# Side-chain requirements of a nanobody directed at a ribbon-helix-helix protein

The target was a ribbon-helix-helix domain-containing protein from Alphaproteobacteria, and the sequence used may represent a single domain.

Target sequence: MTRPTPIPDAGEANGAQAMRKRSVVIAGHRTSVSLETAFWAGLKEIAEQRGLSVNRLVETIDAARGTNLSSAIRVFVLQCYKGETAKN

Its site was a largely helical surface with adjoining loops, combining hydrophobic and charged side chains. The binder was a nanobody of 125 residues, numbered here sequentially rather than by an antibody scheme.

Starting binder: DVQLVESGGGLVQPGGSLRLSCAASGRTDSIAAIGWFRQAPGKAREFVVAIFSDGITLDAVSLEGRFTISRDNAKNTVYLQINSLRPEDTAVYYCASLSKDSEDDSDGDDLFDYWGQGTLVTVSS

Co-folded model of the target and the binder:
Amino acid sequence: MTRPTPIPDAGEANGAQAMRKRSVVIAGHRTSVSLETAFWAGLKEIAEQRGLSVNRLVETIDAARGTNLSSAIRVFVLQCYKGETAKN
Amino acid sequence: DVQLVESGGGLVQPGGSLRLSCAASGRTDSIAAIGWFRQAPGKAREFVVAIFSDGITLDAVSLEGRFTISRDNAKNTVYLQINSLRPEDTAVYYCASLSKDSEDDSDGDDLFDYWGQGTLVTVSS
Repeated sequence: MTRPTPIPDAGEANGAQAMRKRSVVIAGHRTSVSLETAFWAGLKEIAEQRGLSVNRLVETIDAARGTNLSSAIRVFVLQCYKGETAKN
Repeated sequence: DVQLVESGGGLVQPGGSLRLSCAASGRTDSIAAIGWFRQAPGKAREFVVAIFSDGITLDAVSLEGRFTISRDNAKNTVYLQINSLRPEDTAVYYCASLSKDSEDDSDGDDLFDYWGQGTLVTVSS
């Protein structure tokens, strides 16, 4: 009887839904943030378009948040992409 | 180097509205975002709202949408519209800018690089 091997990420280990944990520094404190790869990619694009590092953008989002940081980031990314089609 | 000058503060009644202005000058093409902060007596400085150079805004969730930021690029001026004013909104309101390509801050320094002198809003009850 063989013990099941842990299944590696199926076919799309780095796909859009794969969770990634990264460190960011906020007010001198290292904070761990977990987001789906698609959100990290979106956050990177948004930051580059505005001349900011991802860390600086996350610090700004943290200043505004009323929810946990991962949720605030996801909402911000969504707003940016919606805003690009609807904003003046 | 960026200079920011706030104006429009004053005494208002509860339920009223007020529009603050922040005039930016200097190297305005280096600005990634302009934000508004406030500091009530005896309290820590609090984020209110910011607008990025592309027009996307970021509102403090705790303020429930009563604060609206807008921008007039031709005048290098950012506005803060404050509606349904409450006595709890009494504070000095500061305009601040976040510079493009600034280095990450690991020491706890202020996120926003340049600050105005502030404008006082008093909501009397």

Every structure described, and every gain, loss or lack of change in binding, was computed rather than measured. Each mutant was made from, and compared with, the best design up to that point, called the working design. All substitutions were in the binder.

## CDR2 and the helical face

The first mutant was Phe52→Val + Gly108→Gln. Binder Phe52, in CDR2, lay against target Arg50, Leu52, Leu57 and Phe76, while Gly108, in CDR3, grazed target Ala27 and Gly28. Predicted affinity was far lower than that of the working design, and no reliable complex was obtained. Valine probably could not fill the space left by the ring, although the glutamine may have contributed.

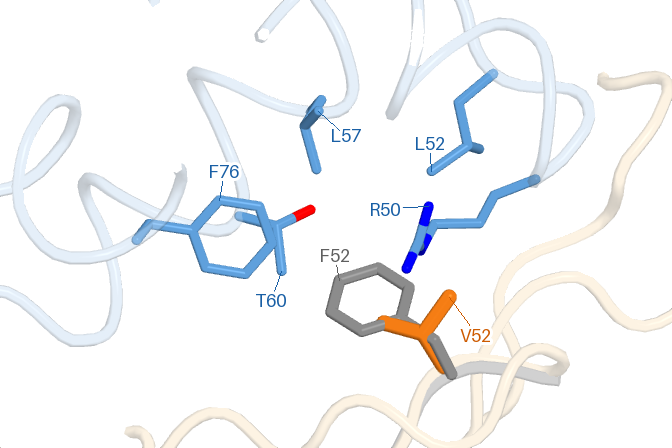
Phe52→Val laid onto the earlier pose beside target Arg50, Leu52, Leu57 and Phe76, with the old side chain gray, the new one orange and target residues blue. Throughout, dashed lines are the polar contacts of just the one model drawn; a bond that most other predictions lack is treated as absent in the text.

Leu58→Gly removed a CDR2 side chain that rested on target Thr60, Ile61, Ala64 and Phe76. Its computed effect on binding was strongly unfavorable, and the binder could not be placed with confidence. Glycine offers no side chain to bury and loosens the backbone, so a hydrophobic anchor had probably been lost.

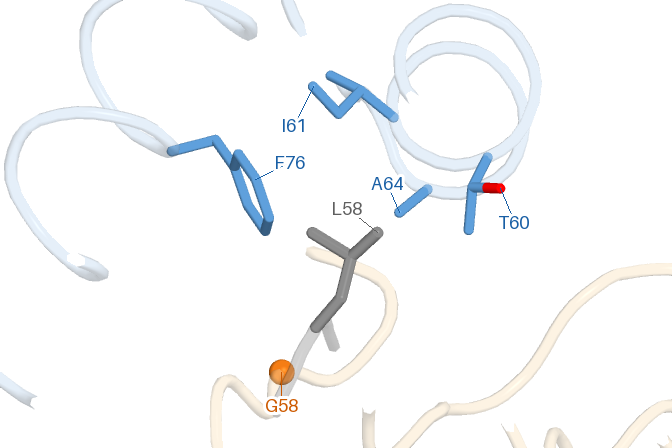
Leu58→Gly laid onto the earlier pose, with target Thr60, Ile61, Ala64 and Phe76.

## CDR3 and CDR1

Asp105→Ala altered a CDR3 residue in faint contact with target Val25, Arg56 and Glu59. This form was predicted to grip the target about as tightly, and the working design was retained. Alanine brushed target Ala27, Arg56 and Glu59, suggesting that the carboxylate had contributed little overall.

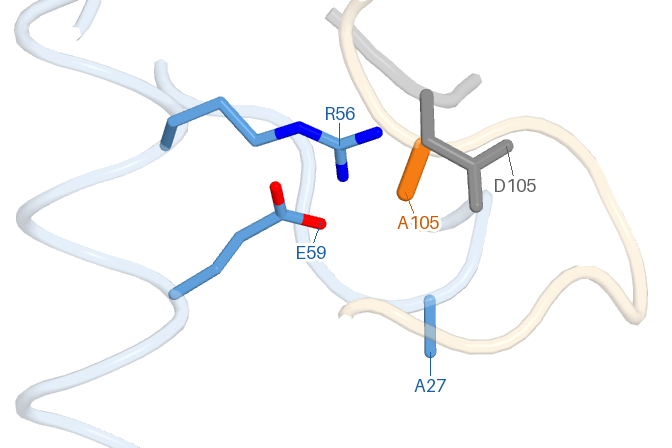
Asp105→Ala near target Ala27, Arg56 and Glu59.

Asp105→Ser placed a hydroxyl at the same lightly engaged position. Its modelled binding was essentially indistinguishable from that of the working design, and it was not kept. Serine skimmed the aspartate's neighbors as well as target Ala27 and Gly28, again consistent with a tolerant position at the rim.

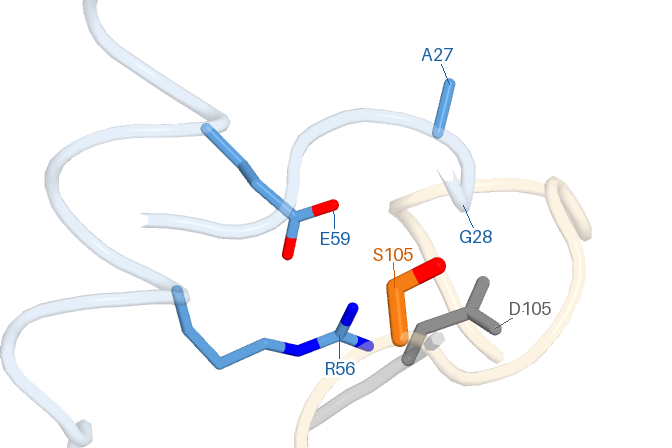
Asp105→Ser near target Ala27, Gly28, Arg56 and Glu59.

In Ala33→Leu + Ser99→Ile, the CDR1 alanine had made no consistent contact and the CDR3 serine had only grazed target Leu52. Predicted affinity was higher, and this mutant became the working design. Leu33 reached target Thr60, Ile99 remained marginal, and binder Leu111 ceased to pack against target Arg56. Added hydrophobic contact or firmer loop support could explain the gain, but the two substitutions were not separated.

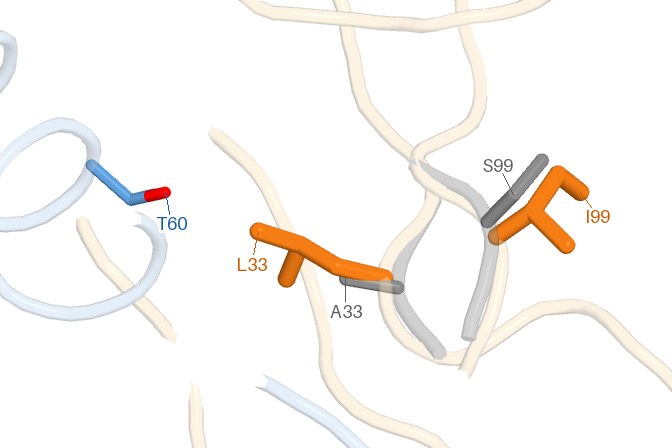
Ala33→Leu and Ser99→Ile, with target Thr60.

## Around target Arg50, Arg56 and Phe76

Phe52→Leu + Ser106→Asp replaced the ring, which now contacted target Arg50, Leu57 and Phe76, and a CDR3 serine with no regular partner. The computed effect was unfavorable. The new leucine held only target Arg50, and Asp106 lightly met target Val25 and Gly28. The smaller side chain's failure to reach target Leu57 and Phe76 was the likelier cause.

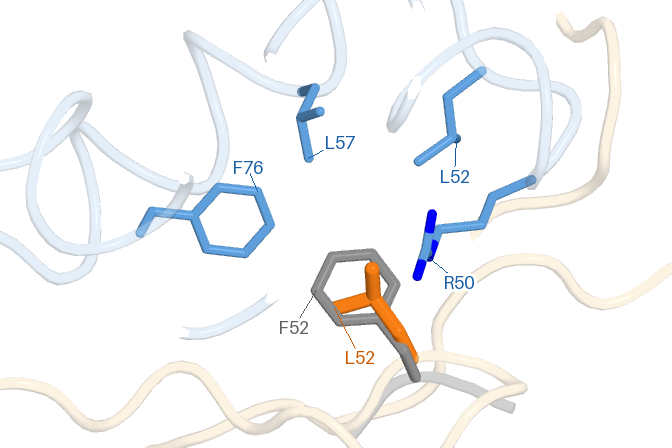
Phe52→Leu among target Arg50, Leu52, Leu57 and Phe76.

Phe52→Ala + Leu111→Phe changed the same ring together with a CDR3 leucine that leaned on target Glu59 and hydrogen-bonded through its backbone to target Arg56. This form was predicted to grip far less tightly and gave no dependable pose. A cavity at binder position 52 would account for this, so the effect of Phe111 remained unknown.

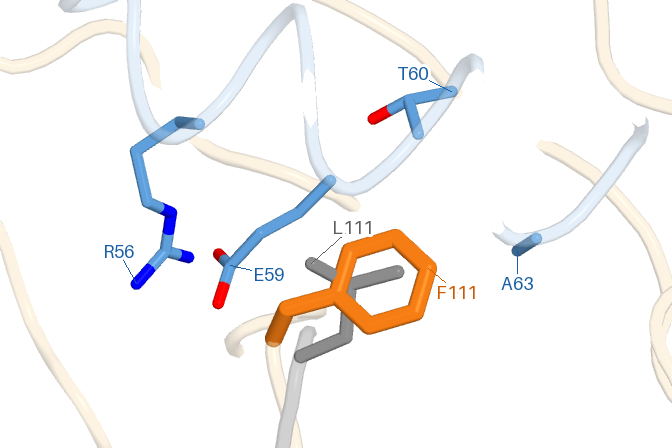
Leu111→Phe beside target Arg56, Glu59, Thr60 and Ala63.

Gly108→Leu + Leu111→Lys altered that leucine again, along with the glycine that brushed target Ala27. Modelled binding was far inferior to that of the working design. Lys111 preserved both the backbone bond and the packing, and Leu108 found no lasting partner, so the contacts did not explain the loss. A positive charge near target Arg56, or the removal of a flexible glycine, may have been responsible.

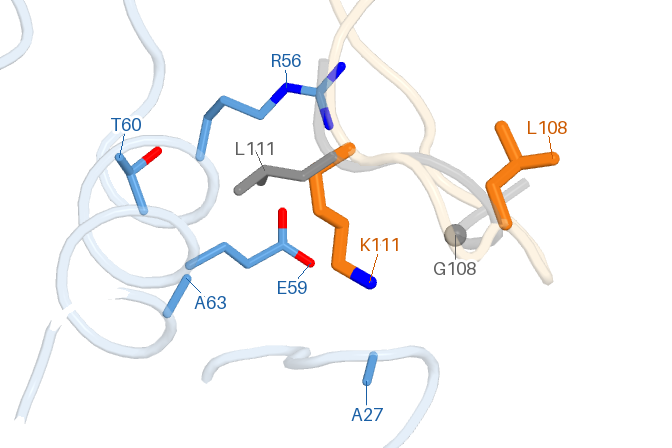
Leu111→Lys and Gly108→Leu, with target Ala27, Arg56, Glu59, Thr60 and Ala63.

Phe52→Pro + Asp101→Gly combined another replacement of the CDR2 ring with that of a CDR3 residue whose backbone bonded to the backbone of target Gly51. Predicted affinity was much lower, and the binding mode was uncertain. Proline lacks the reach of phenylalanine and constrains the main chain, whereas glycine can still make backbone bonds, which made the proline the stronger suspect.

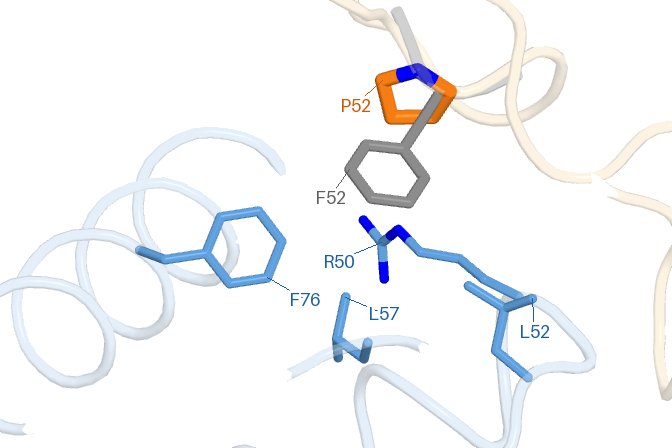
Phe52→Pro laid onto the earlier pose, with target Arg50, Leu52, Leu57 and Phe76.

Leu58→Trp enlarged the residue seated on target Thr60, Ile61, Ala64 and Phe76. The prediction for binding was unfavorable. Tryptophan hydrogen-bonded to the backbone of target Ile61 and spread onto Ala72, Val75 and Gln79, but left Thr60. Binder Thr57 also lost its backbone bond to target Gln79, and binder Val61 its packing on target Arg65. The bulky ring appeared to gain contacts by displacing its neighbors.

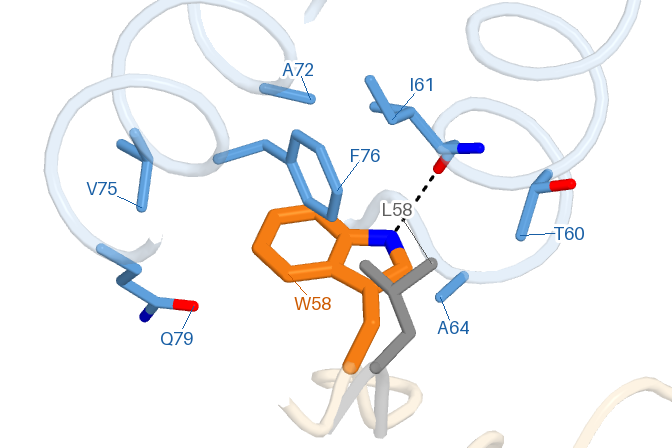
Leu58→Trp with target Thr60, Ile61, Ala64, Ala72, Val75, Phe76 and Gln79.

## The acidic stretch of CDR3 and its surroundings

Ser106→Asn changed a residue without a persistent target contact. This form was expected to hold the target about as tightly and was not adopted. Asparagine merely brushed target Gly28, probably too little to matter.

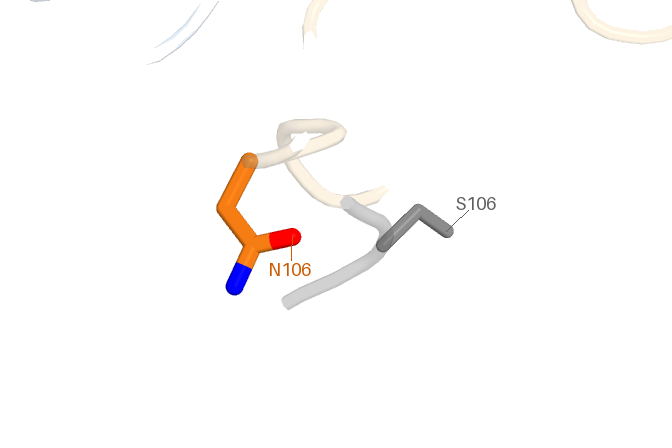
Ser106→Asn, with the old binder laid onto the new pose and no target residue close enough to be drawn.

Asp101→Gly + Glu103→Asp + Asp107→Ser altered two residues that bonded through their backbones, to target Gly51 and Arg56 respectively, and a third that had no stable contact. Computed binding was about level with that of the working design, which was retained. Both bonds survived, as main-chain interactions can, and Ser107 stayed free. Binder Ser106 gained a hydrogen bond to target Arg56 while Leu111 lost its own, perhaps an even exchange. The tolerance of Gly101 here also pointed to the proline as the cause of the earlier loss.

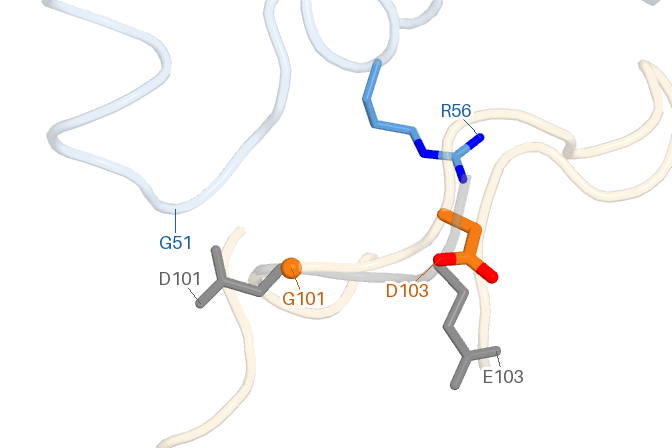
Asp101→Gly and Glu103→Asp, with target Gly51 and Arg56.

Phe52→Leu + Ile99→Thr + Asp104→Asn replaced the ring on target Arg50, Leu57 and Phe76, an isoleucine grazing target Leu52, and an aspartate grazing target Ser53 and Arg56. Predicted affinity fell sharply, and no trustworthy complex emerged. The loss exceeded that of the previous Phe52→Leu mutant, so the CDR3 substitutions may have compounded the weaker packing.

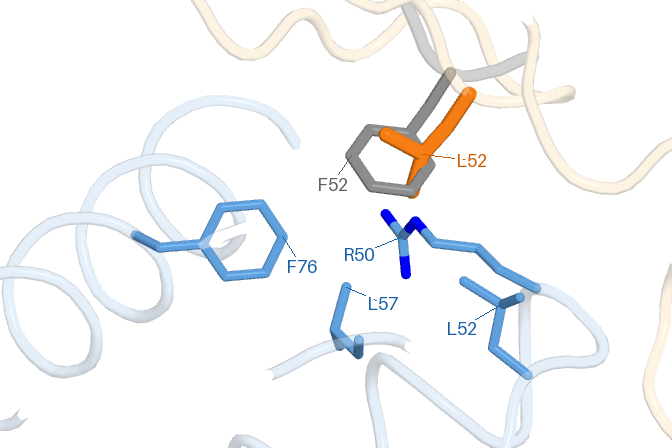
Phe52→Leu beside target Arg50, Leu52, Leu57 and Phe76.

Asp59→Pro + Ser106→Tyr changed a CDR2 residue at the edge of target Ala64 and the unengaged CDR3 serine. The computed effect was roughly neutral, and neither was carried forward. Proline remained peripheral and tyrosine settled on target Val25, but the backbone bonds from binder Thr57 to target Gln79 and from binder Leu111 to target Arg56 disappeared. These changes may have offset one another.

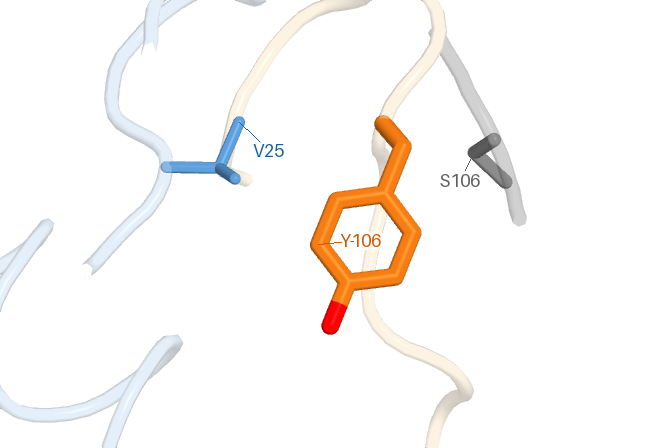
Ser106→Tyr beside target Val25, with the old binder laid onto the new pose.

## Around target Thr60 and Cys80

Ile56→Phe + Leu98→Gln + Asp107→Ser involved a CDR2 isoleucine lying on target Gln79 and Cys80, a CDR3 leucine lying on target Leu52, and the free aspartate. This form was predicted to grip more tightly and became the working design. Phe56 added contacts with target Arg50 and Phe76, Gln98 hydrogen-bonded to target Thr60, and Ser107 still had no regular partner. Lost in exchange were the packing of binder Leu33 on target Thr60 and of binder Leu58 on target Ile61, and the bond from binder Thr57 to target Gln79. The larger aromatic surface and the new hydrogen bond plausibly outweighed these, though neither was tested alone.

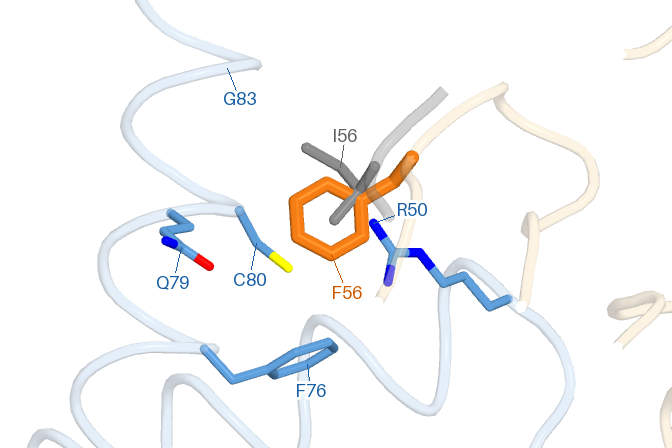
Ile56→Phe with target Arg50, Phe76, Gln79, Cys80 and Gly83.

Phe112→Tyr added a hydroxyl to a CDR3 ring that only skimmed target Arg56. Modelled binding was superior, and this mutant became the working design. Tyrosine itself just brushed target Thr60, but binder Leu33 now packed on target Leu52, and binder Leu111 again on target Arg56. The benefit therefore seemed indirect, perhaps arising from better seating of the loops.

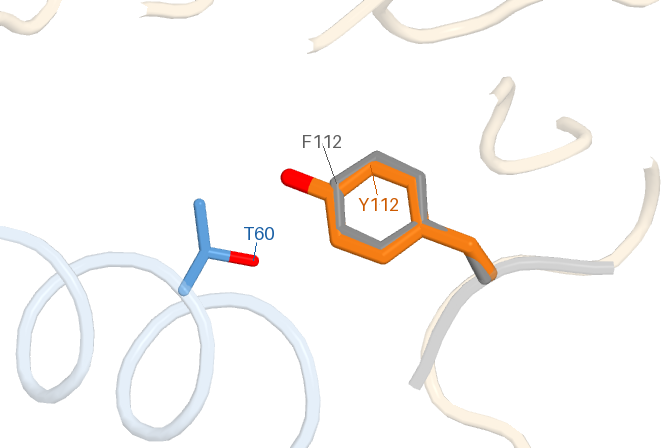
Phe112→Tyr near target Thr60.

Gly55→Met + Leu58→Trp enlarged a CDR2 glycine lacking any firm contact and the leucine now resting on target Thr60 and Ala64. Predicted affinity was far lower, with no credible pose. Tryptophan had already been disfavored alone, and the methionine or the nearby Phe56 may have crowded the loop further.

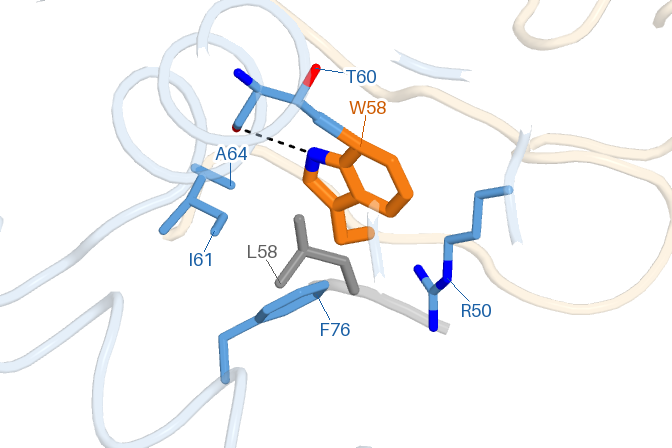
Leu58→Trp with target Arg50, Thr60, Ile61, Ala64 and Phe76.

## The interface as a whole

The best design carried Ala33→Leu + Ile56→Phe + Leu98→Gln + Ser99→Ile + Asp107→Ser + Phe112→Tyr. It was predicted to bind far better than the starting nanobody, with a confidently modelled interface.

Final binder: DVQLVESGGGLVQPGGSLRLSCAASGRTDSIALIGWFRQAPGKAREFVVAIFSDGFTLDAVSLEGRFTISRDNAKNTVYLQINSLRPEDTAVYYCASQIKDSEDDSSGDDLYDYWGQGTLVTVSS

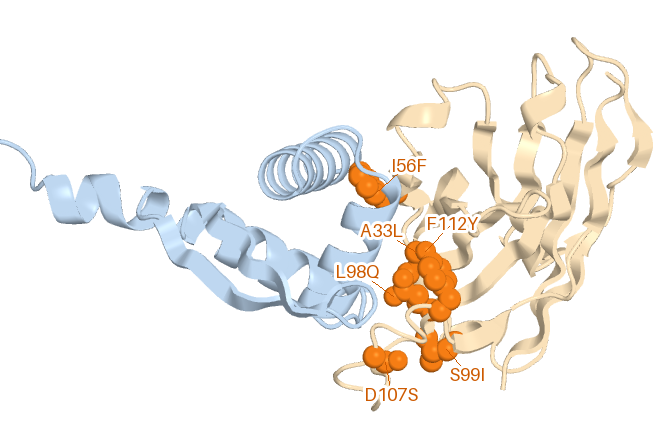
The final complex, with the target pale blue, the binder pale orange and side chains that differ from the start as orange spheres.

The predictions favored a hydrophobic CDR2 core of well-matched size. It comprised binder Phe52 against target Arg50, Leu57 and Phe76, binder Phe56 spanning target Arg50, Phe76, Gln79 and Cys80, and binder Leu58 on target Thr60 and Ala64. Binder Ala32 and Leu33 covered target Leu52, while the framework residues Phe47 and Val61 covered target Ala63 to Gly66.

Polar contacts surrounded this core. Binder Asp54 and Asp113 formed salt bridges with target Arg50 and Arg56, respectively, although neither was varied, and binder Gln98 hydrogen-bonded to target Thr60. The backbones of binder Val61, Asp101 and Leu111 bonded to target Ala64, Gly51 and Arg56, in that order. Tyrosine was preferred to phenylalanine at binder position 112, whereas the substitutions tried at 105 and 106 offered no advantage.

The predictions argued against smaller, nonaromatic residues at binder position 52, although these were always tested with other substitutions, and against either glycine or tryptophan at 58. They also disfavored pairing leucine at 108 with lysine at 111. Additional contacts alone were not enough, and the favored design kept Phe52 and Leu58 in place while adding packing and hydrogen bonding around them.